A binder at this site has to cover greasy side chains on a β-strand surface while accommodating the charged residues around them. The target is 4-diphosphocytidyl-2-C-methyl-D-erythritol kinase from Aurantimonas, possibly a single domain of it, and the binder is a nanobody. The binding effects and structures described here come from computation rather than measurement.

Target sequence: MGAAAAPISGRKPFRGMAPKGYRLRMMEPGEAEALLAIRHAAAKPGAQPLAMAEFIRLLLAHEVYVAVAKREDRAVGYAVAGGQGPIYWLVEHNVAPDHRGRGVGTALLDAVTRRARWFGHRTLALAGPVGQDGDASFFRHCGFMPMSRAELPLRPDRDPPPETPVVAATVMVKRL

Starting nanobody: EVQLVESGGGLVQAGGSLRLSCVASGITISNDILAWYRQPPGNERDWVATISRTSKFYADSVKGRFTVSRDNAKNTLYLQMNSLEPEDTATYYCWDFDSSIWGQGTLVTVSS

Residues are numbered sequentially along each chain, without an antibody numbering scheme. The target presents Met145, Pro146 and Met147 on a strand, with Arg175 on another strand and Arg140 and Glu151 in helices. The starting nanobody meets the nonpolar stretch with Ile33 in CDR1, framework Trp47, Thr50 and Phe57 in CDR2, and Trp95 and Phe97 in CDR3. Its Ser52 hydrogen-bonds to Glu151, and the backbone of Phe97 and Asp98 to Arg175.

Every swap is made in the nanobody, and each mutant is compared with its parent, the best design up to that point.

## Mutant 1: Phe57Ile

All told, the Phe57Ile mutant is predicted to bind more weakly. In the parent, this CDR2 ring lies against the target's Pro146, Met147 and Thr170. Isoleucine is also nonpolar but smaller and branched, and the mutant yields no reliable pose. Losing the ring's broad face may cost too much in this background. The starting design remains the parent.

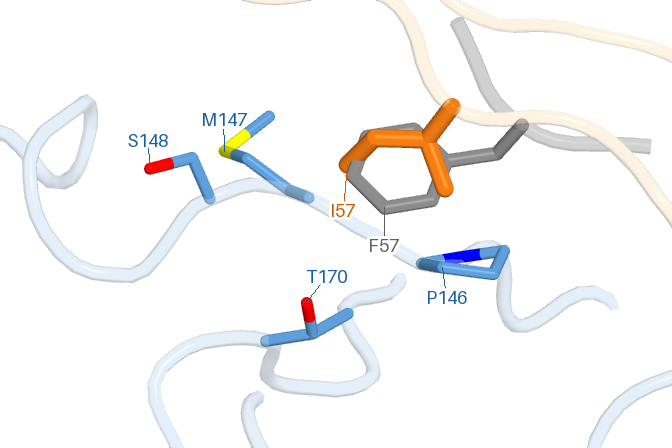
Phe57Ile beside target Pro146, Met147 and Thr170, with the old side chain in gray, the new one in orange and the target's residues in blue. Only one of the repeated predictions is pictured each time, with dashes for its possible hydrogen bonds; the text goes by what most predictions agree on, which may be fewer bonds.

## Mutant 2: Asn31Arg and Phe97Trp

If we introduce Asn31Arg and Phe97Trp, we see tighter predicted binding. Position 31, in CDR1, makes no lasting target contact with either side chain. In CDR3, Trp97 keeps the phenylalanine's contacts with Thr123, Met145, Met147 and Arg175, including the backbone hydrogen bond, and trades Pro153 for Val173 and Lys174. Elsewhere, nanobody Asp46 gains a salt bridge to Arg140, while hydrogen bonds from Tyr37 to the Gly143 backbone and from Ser100 to Arg175 disappear.

The larger indole plausibly covers more of the strand surface, although the swaps are not tested separately. Both are carried forward.

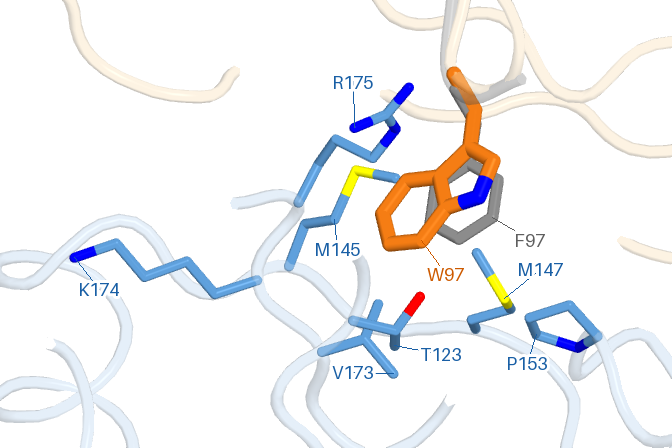
Phe97Trp among target Thr123, Met145, Met147, Pro153, Val173, Lys174 and Arg175.

## Mutant 3: Phe57Ile and Ser100Ala

Judged against the parent, the mutant with Phe57Ile and Ser100Ala has a firmer predicted hold. Ile57 stays on the target's Pro146 and Met147 but gives up Thr170. In CDR3, Ala100 rests against Arg175 as the serine did, shedding a hydroxyl that no longer bonded to it. Nanobody Ile33 and Ser52 now press against Glu151, while Thr50 leaves Met145 and the Arg53 backbone loses its hydrogen bond to Glu151.

Phe57Ile alone was unfavorable in the starting design, so either its effect depends on the background or Ser100Ala outweighs it. This mutant becomes the parent.

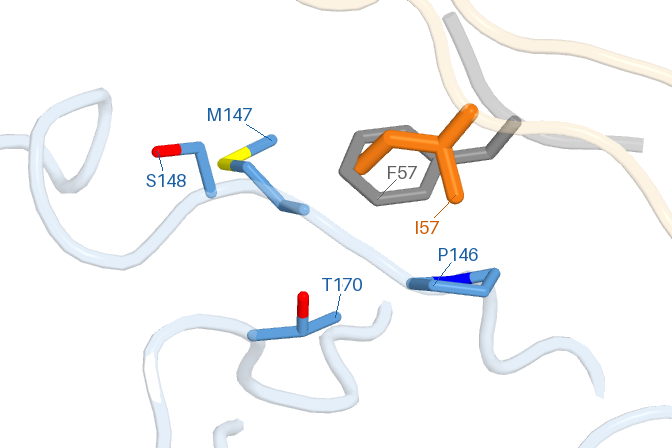
Phe57Ile with target Pro146, Met147, Ser148 and Thr170.

## Mutant 4: Ala35His

Set beside its parent, Ala35His is predicted to bind far worse. The small CDR1 alanine only grazes the target's Met145, and with histidine the complex cannot be placed with confidence. A light contact need not mean spare room: a bulky, polar ring probably crowds the packing around the methionine. Ala35 stays.

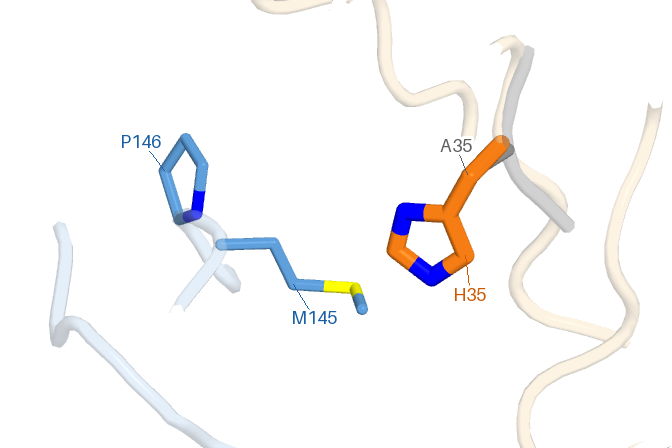
Ala35His near target Met145 and Pro146.

## Mutant 5: Ile57Thr

For Ile57Thr, the computed verdict is strongly unfavorable. Ile57 covers the target's Pro146 and Met147, whereas the threonine mutant finds no dependable pose. Threonine keeps the branched shape but is shorter and brings a hydroxyl, likely a poor match for these nonpolar partners. The parent is unchanged.

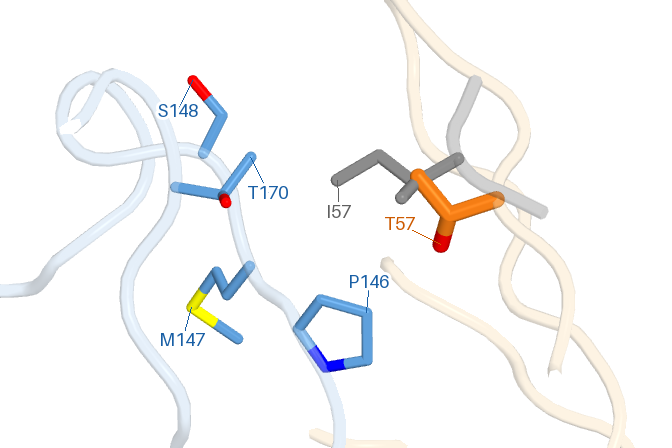
Ile57Thr facing target Pro146, Met147, Ser148 and Thr170.

## Mutant 6: Arg53Lys

The swap Arg53Lys is predicted to be about neutral for binding. Both side chains at this CDR2 position merely brush the target's Glu151. The positive charge is conserved and neither forms a salt bridge, so there appears to be little to gain or lose. Arg53 is retained.

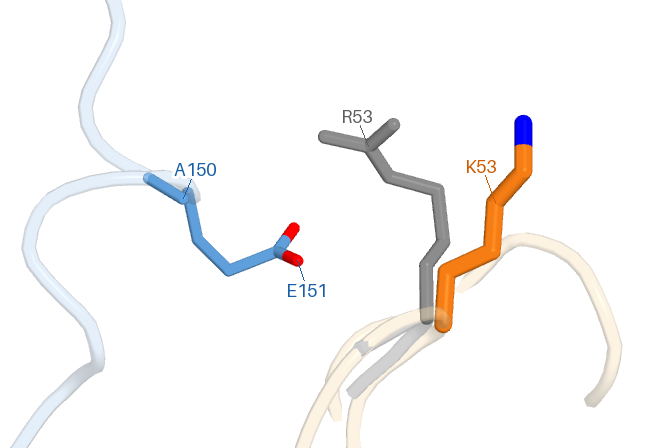
Arg53Lys next to target Ala150 and Glu151.

## Mutant 7: Ile57Phe and Trp97Phe

On balance, the mutant with Ile57Phe and Trp97Phe is expected to bind more weakly. Phe57 recovers the target's Thr170, while Phe97 keeps the tryptophan's partners except Lys174. Nanobody Thr50 returns to Met145 and the Arg53 backbone bonds to Glu151 again, but Ile33 and Ser52 no longer pack against that glutamate.

With Arg31 and Ala100 held constant, the comparison favors Ile57 and Trp97 as a pair, without showing how much each contributes. The parent keeps both.

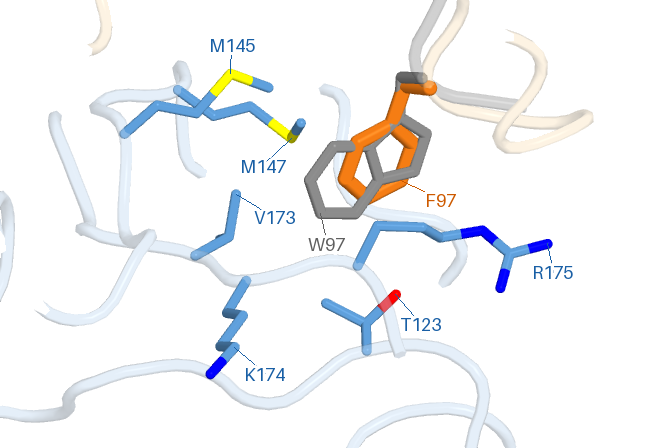
Trp97Phe against target Thr123, Met145, Met147, Val173, Lys174 and Arg175.

## Mutant 8: Asp98Glu

Introducing Asp98Glu leaves predicted binding about steady. This CDR3 residue hydrogen-bonds through its backbone to the target's Arg122 and Arg175. Glutamate preserves those bonds and reaches far enough to add a salt bridge with Arg122. Such a pair may earn little once the costs of shedding water and ordering flexible side chains are paid. Asp98 stays.

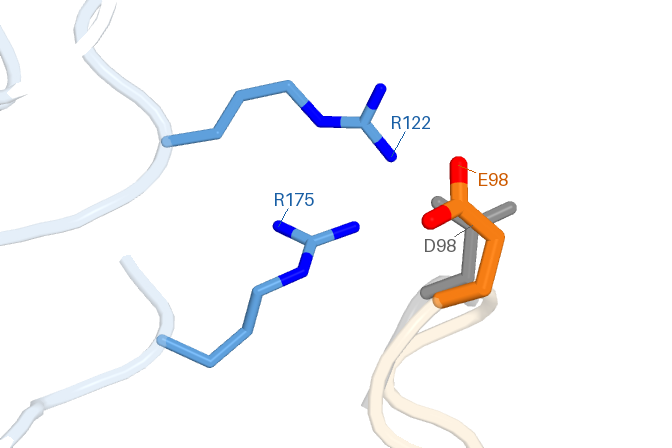
Asp98Glu with target Arg122 and Arg175.

## Mutant 9: Ser52Glu and Asp98Leu

Against the parent, the mutant with Ser52Glu and Asp98Leu has a much looser predicted hold. Ser52 had nestled against the target's Glu151 and hydrogen-bonded to it, and the Asp98 backbone had engaged Arg122 and Arg175. No trustworthy pose emerges for the mutant.

Glu52 would bring a larger, negative side chain up to another carboxylate, and Leu98 would put a greasy one beside the arginines. Either could be responsible, and neither is kept.

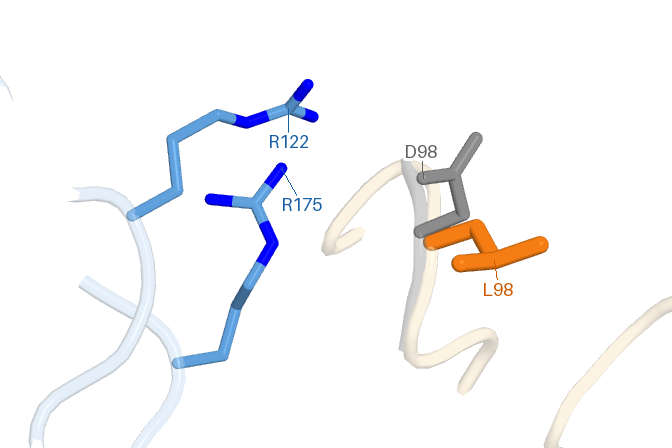
Asp98Leu near target Arg122 and Arg175, with the mutant laid onto the parent's pose.

## Mutant 10: Arg53Lys and Asp98Asn

When Arg53Lys and Asp98Asn are assessed together, modelled binding is roughly equivalent to the parent's. Lys53 again just skims the target's Glu151, and Asn98 maintains the backbone bonds to Arg122 and Arg175. Since Arg53Lys alone was also neutral, the negative charge at position 98 seems dispensable, as suits a contact made by the main chain. The parent stands.

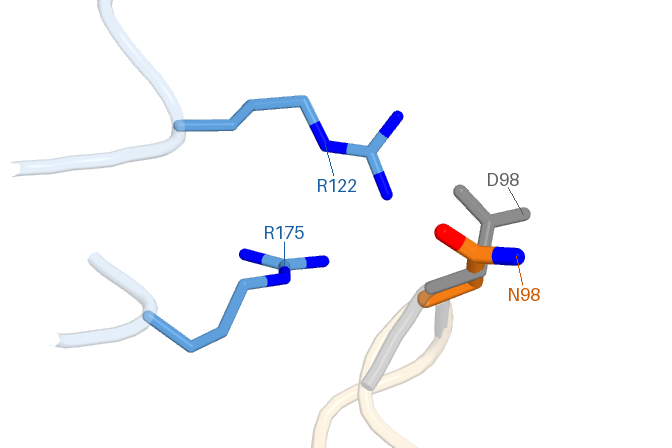
Asp98Asn alongside target Arg122 and Arg175.

## Mutant 11: Ile57Val and Asp98Glu

Looking at Ile57Val with Asp98Glu, the predicted verdict is heavily unfavorable. The parent's packing on Pro146 and Met147 and its backbone bonds to the arginines give way to an uncertain pose. Asp98Glu was neutral alone, which points to valine as the likely cause.

Valine is nonpolar and only one carbon short of isoleucine. Together with the threonine result, this suggests that position 57 needs reach as well as hydrophobicity. Both swaps are dropped.

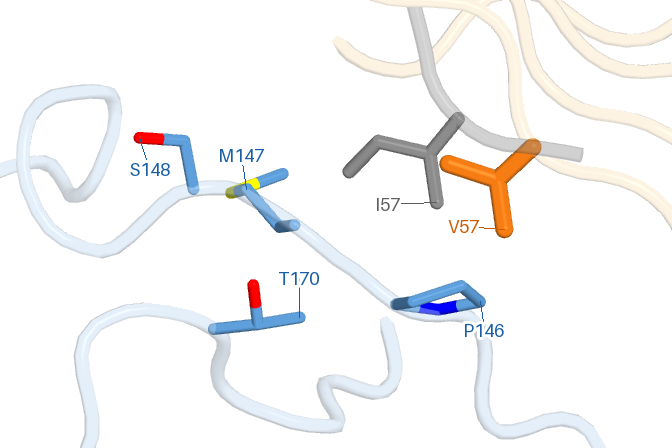
Ile57Val opposite target Pro146, Met147, Ser148 and Thr170.

## Mutant 12: Ser55Gly and Ser99Ala

The combination of Ser55Gly and Ser99Ala is predicted to destabilize binding. Ser55 in CDR2 lightly touches the target's Ser148, as Ser99 in CDR3 does Arg175, and neither replacement holds a contact. Nanobody Thr54 comes to lie against Glu151, but Trp95 loses Met145.

The serines may help to shape their loops, and glycine in particular adds flexibility, though the swaps cannot be told apart here. Both serines are retained.

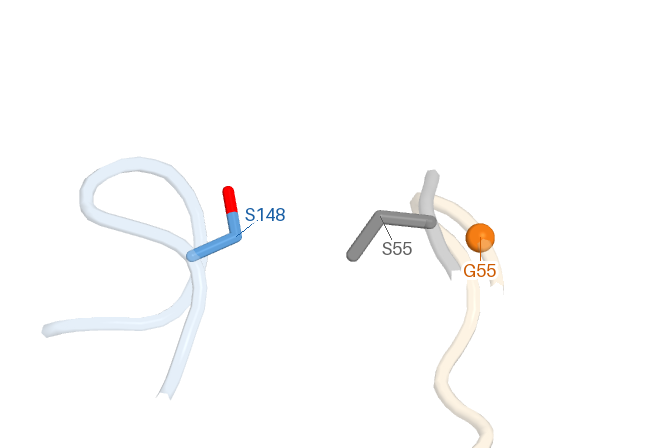
Ser55Gly beside target Ser148.

## Mutant 13: Trp95Tyr and Asp98Ala

Overall, the mutant with Trp95Tyr and Asp98Ala is predicted to bind much more weakly. Trp95, in CDR3, spans the target's Met145 and Arg175, while tyrosine only grazes the arginine. Ala98 keeps its backbone bond to Arg175 but loses the one to Arg122. Nanobody Ala100 also leaves Arg175, and a new hydrogen bond from Thr50 to the Pro146 backbone does not compensate.

The smaller ring probably leaves the methionine less well covered, but the alanine may share the blame. Neither swap is adopted.

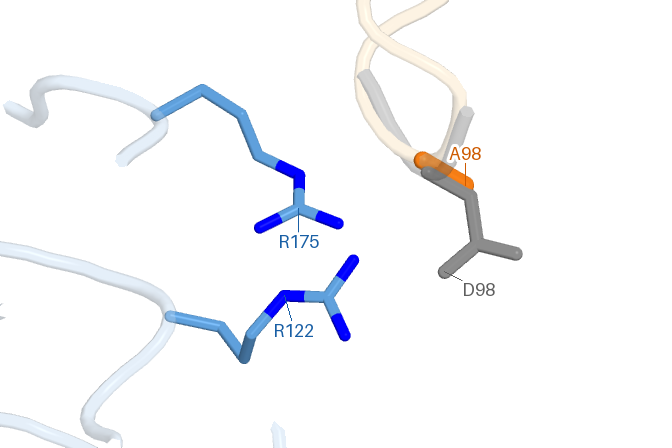
Asp98Ala near target Arg122 and Arg175.

## Mutant 14: Ile33Trp

With Ile33Trp, we see far looser predicted binding. The CDR1 isoleucine fits against the target's Met147 and Glu151, and the tryptophan mutant has no convincing pose. The space here seems already filled, so an indole would likely push the partners apart. Ile33 stays.

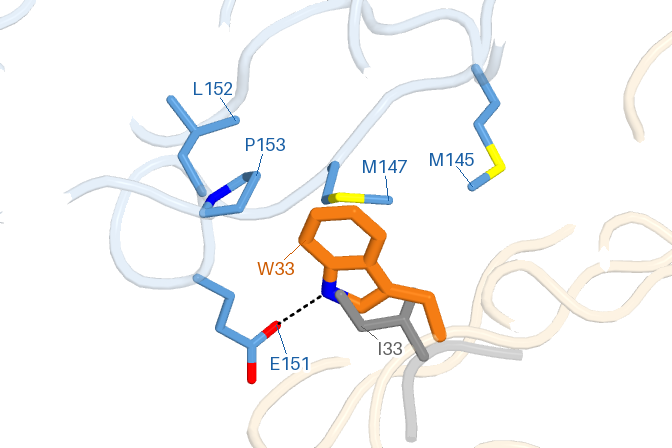
Ile33Trp among target Met145, Met147, Glu151, Leu152 and Pro153.

## Mutant 15: Lys56Thr

Compared with the parent, Lys56Thr has a firmer computed hold on the target. Neither side chain at this CDR2 position makes a persistent target contact, although nanobody Thr50 gains a hydrogen bond to the Pro146 backbone. That bond also appeared in the much weaker mutant 13, so contacts do not fully explain the result. Threonine may act indirectly, by steadying the stretch next to Ile57. This mutant becomes the parent.

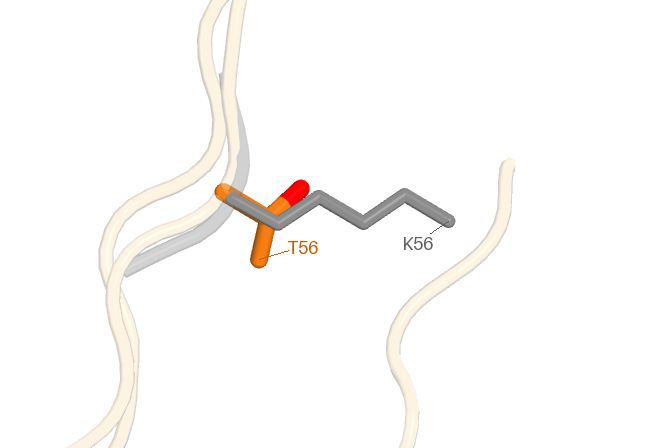
Lys56Thr, with no target residue close enough to be drawn.

## Mutant 16: Thr28Asn and Thr54Ser

The mutant with Thr28Asn and Thr54Ser is predicted to bind about as well as its parent. Position 28, in CDR1, has no stable target contact before or after. In CDR2, Ser54 preserves the threonine's hydrogen bond to the target's Glu151, suggesting that the methyl group adds little. Neither swap is carried forward.

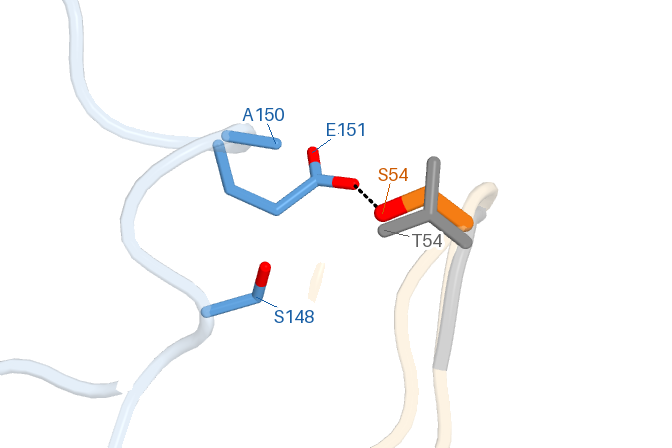
Thr54Ser with target Ser148, Ala150 and Glu151.

## What the target asks of a binder

The best design overall is mutant 15, which carries Asn31Arg, Lys56Thr, Phe57Ile, Phe97Trp and Ser100Ala. It is predicted to bind far better than the starting nanobody, with moderate confidence in the modelled interface.

Final nanobody: EVQLVESGGGLVQAGGSLRLSCVASGITISRDILAWYRQPPGNERDWVATISRTSTIYADSVKGRFTVSRDNAKNTLYLQMNSLEPEDTATYYCWDWDSAIWGQGTLVTVSS

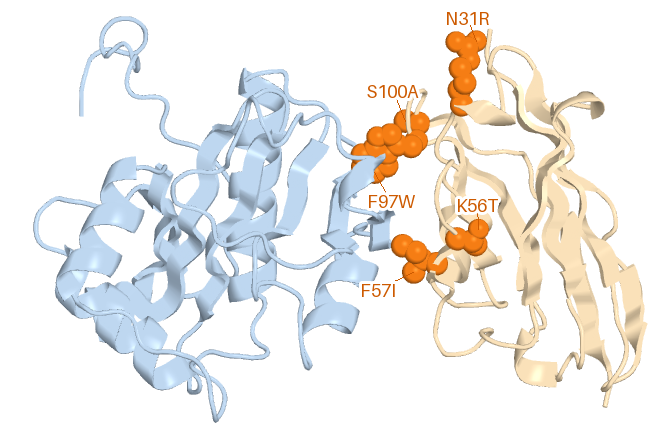
The whole final complex, with the target in pale blue, the nanobody in pale orange and the side chains that differ from the start as orange spheres.

The predictions favor close nonpolar cover for the target's Met145, Pro146 and Met147. Tryptophans at nanobody positions 95 and 97 bridge from this patch to Arg175, and Trp47 bridges to Arg140. Isoleucines suit positions 33 and 57, the latter in company with Trp97 and Ala100, and position 35 is best left small.

Around the patch, the modelled interface uses small hydroxyl side chains: Ser52 and threonine or serine at 54 for the target's Glu151, and Thr50 for the Pro146 backbone. Threonine is preferred to lysine at 56, despite making no steady contact. Position 98 binds the target's Arg122 and Arg175 through its backbone and accepts aspartate, glutamate or asparagine, with no predicted reward for an added salt bridge.

The predictions argue against bulky rings at 33 or 35 and against anything shorter than isoleucine at 57. On the less certain evidence of paired swaps, they also disfavor an acid at 52, a smaller ring at 95, a nonpolar side chain at 98, and removal of the serines at 55 and 99.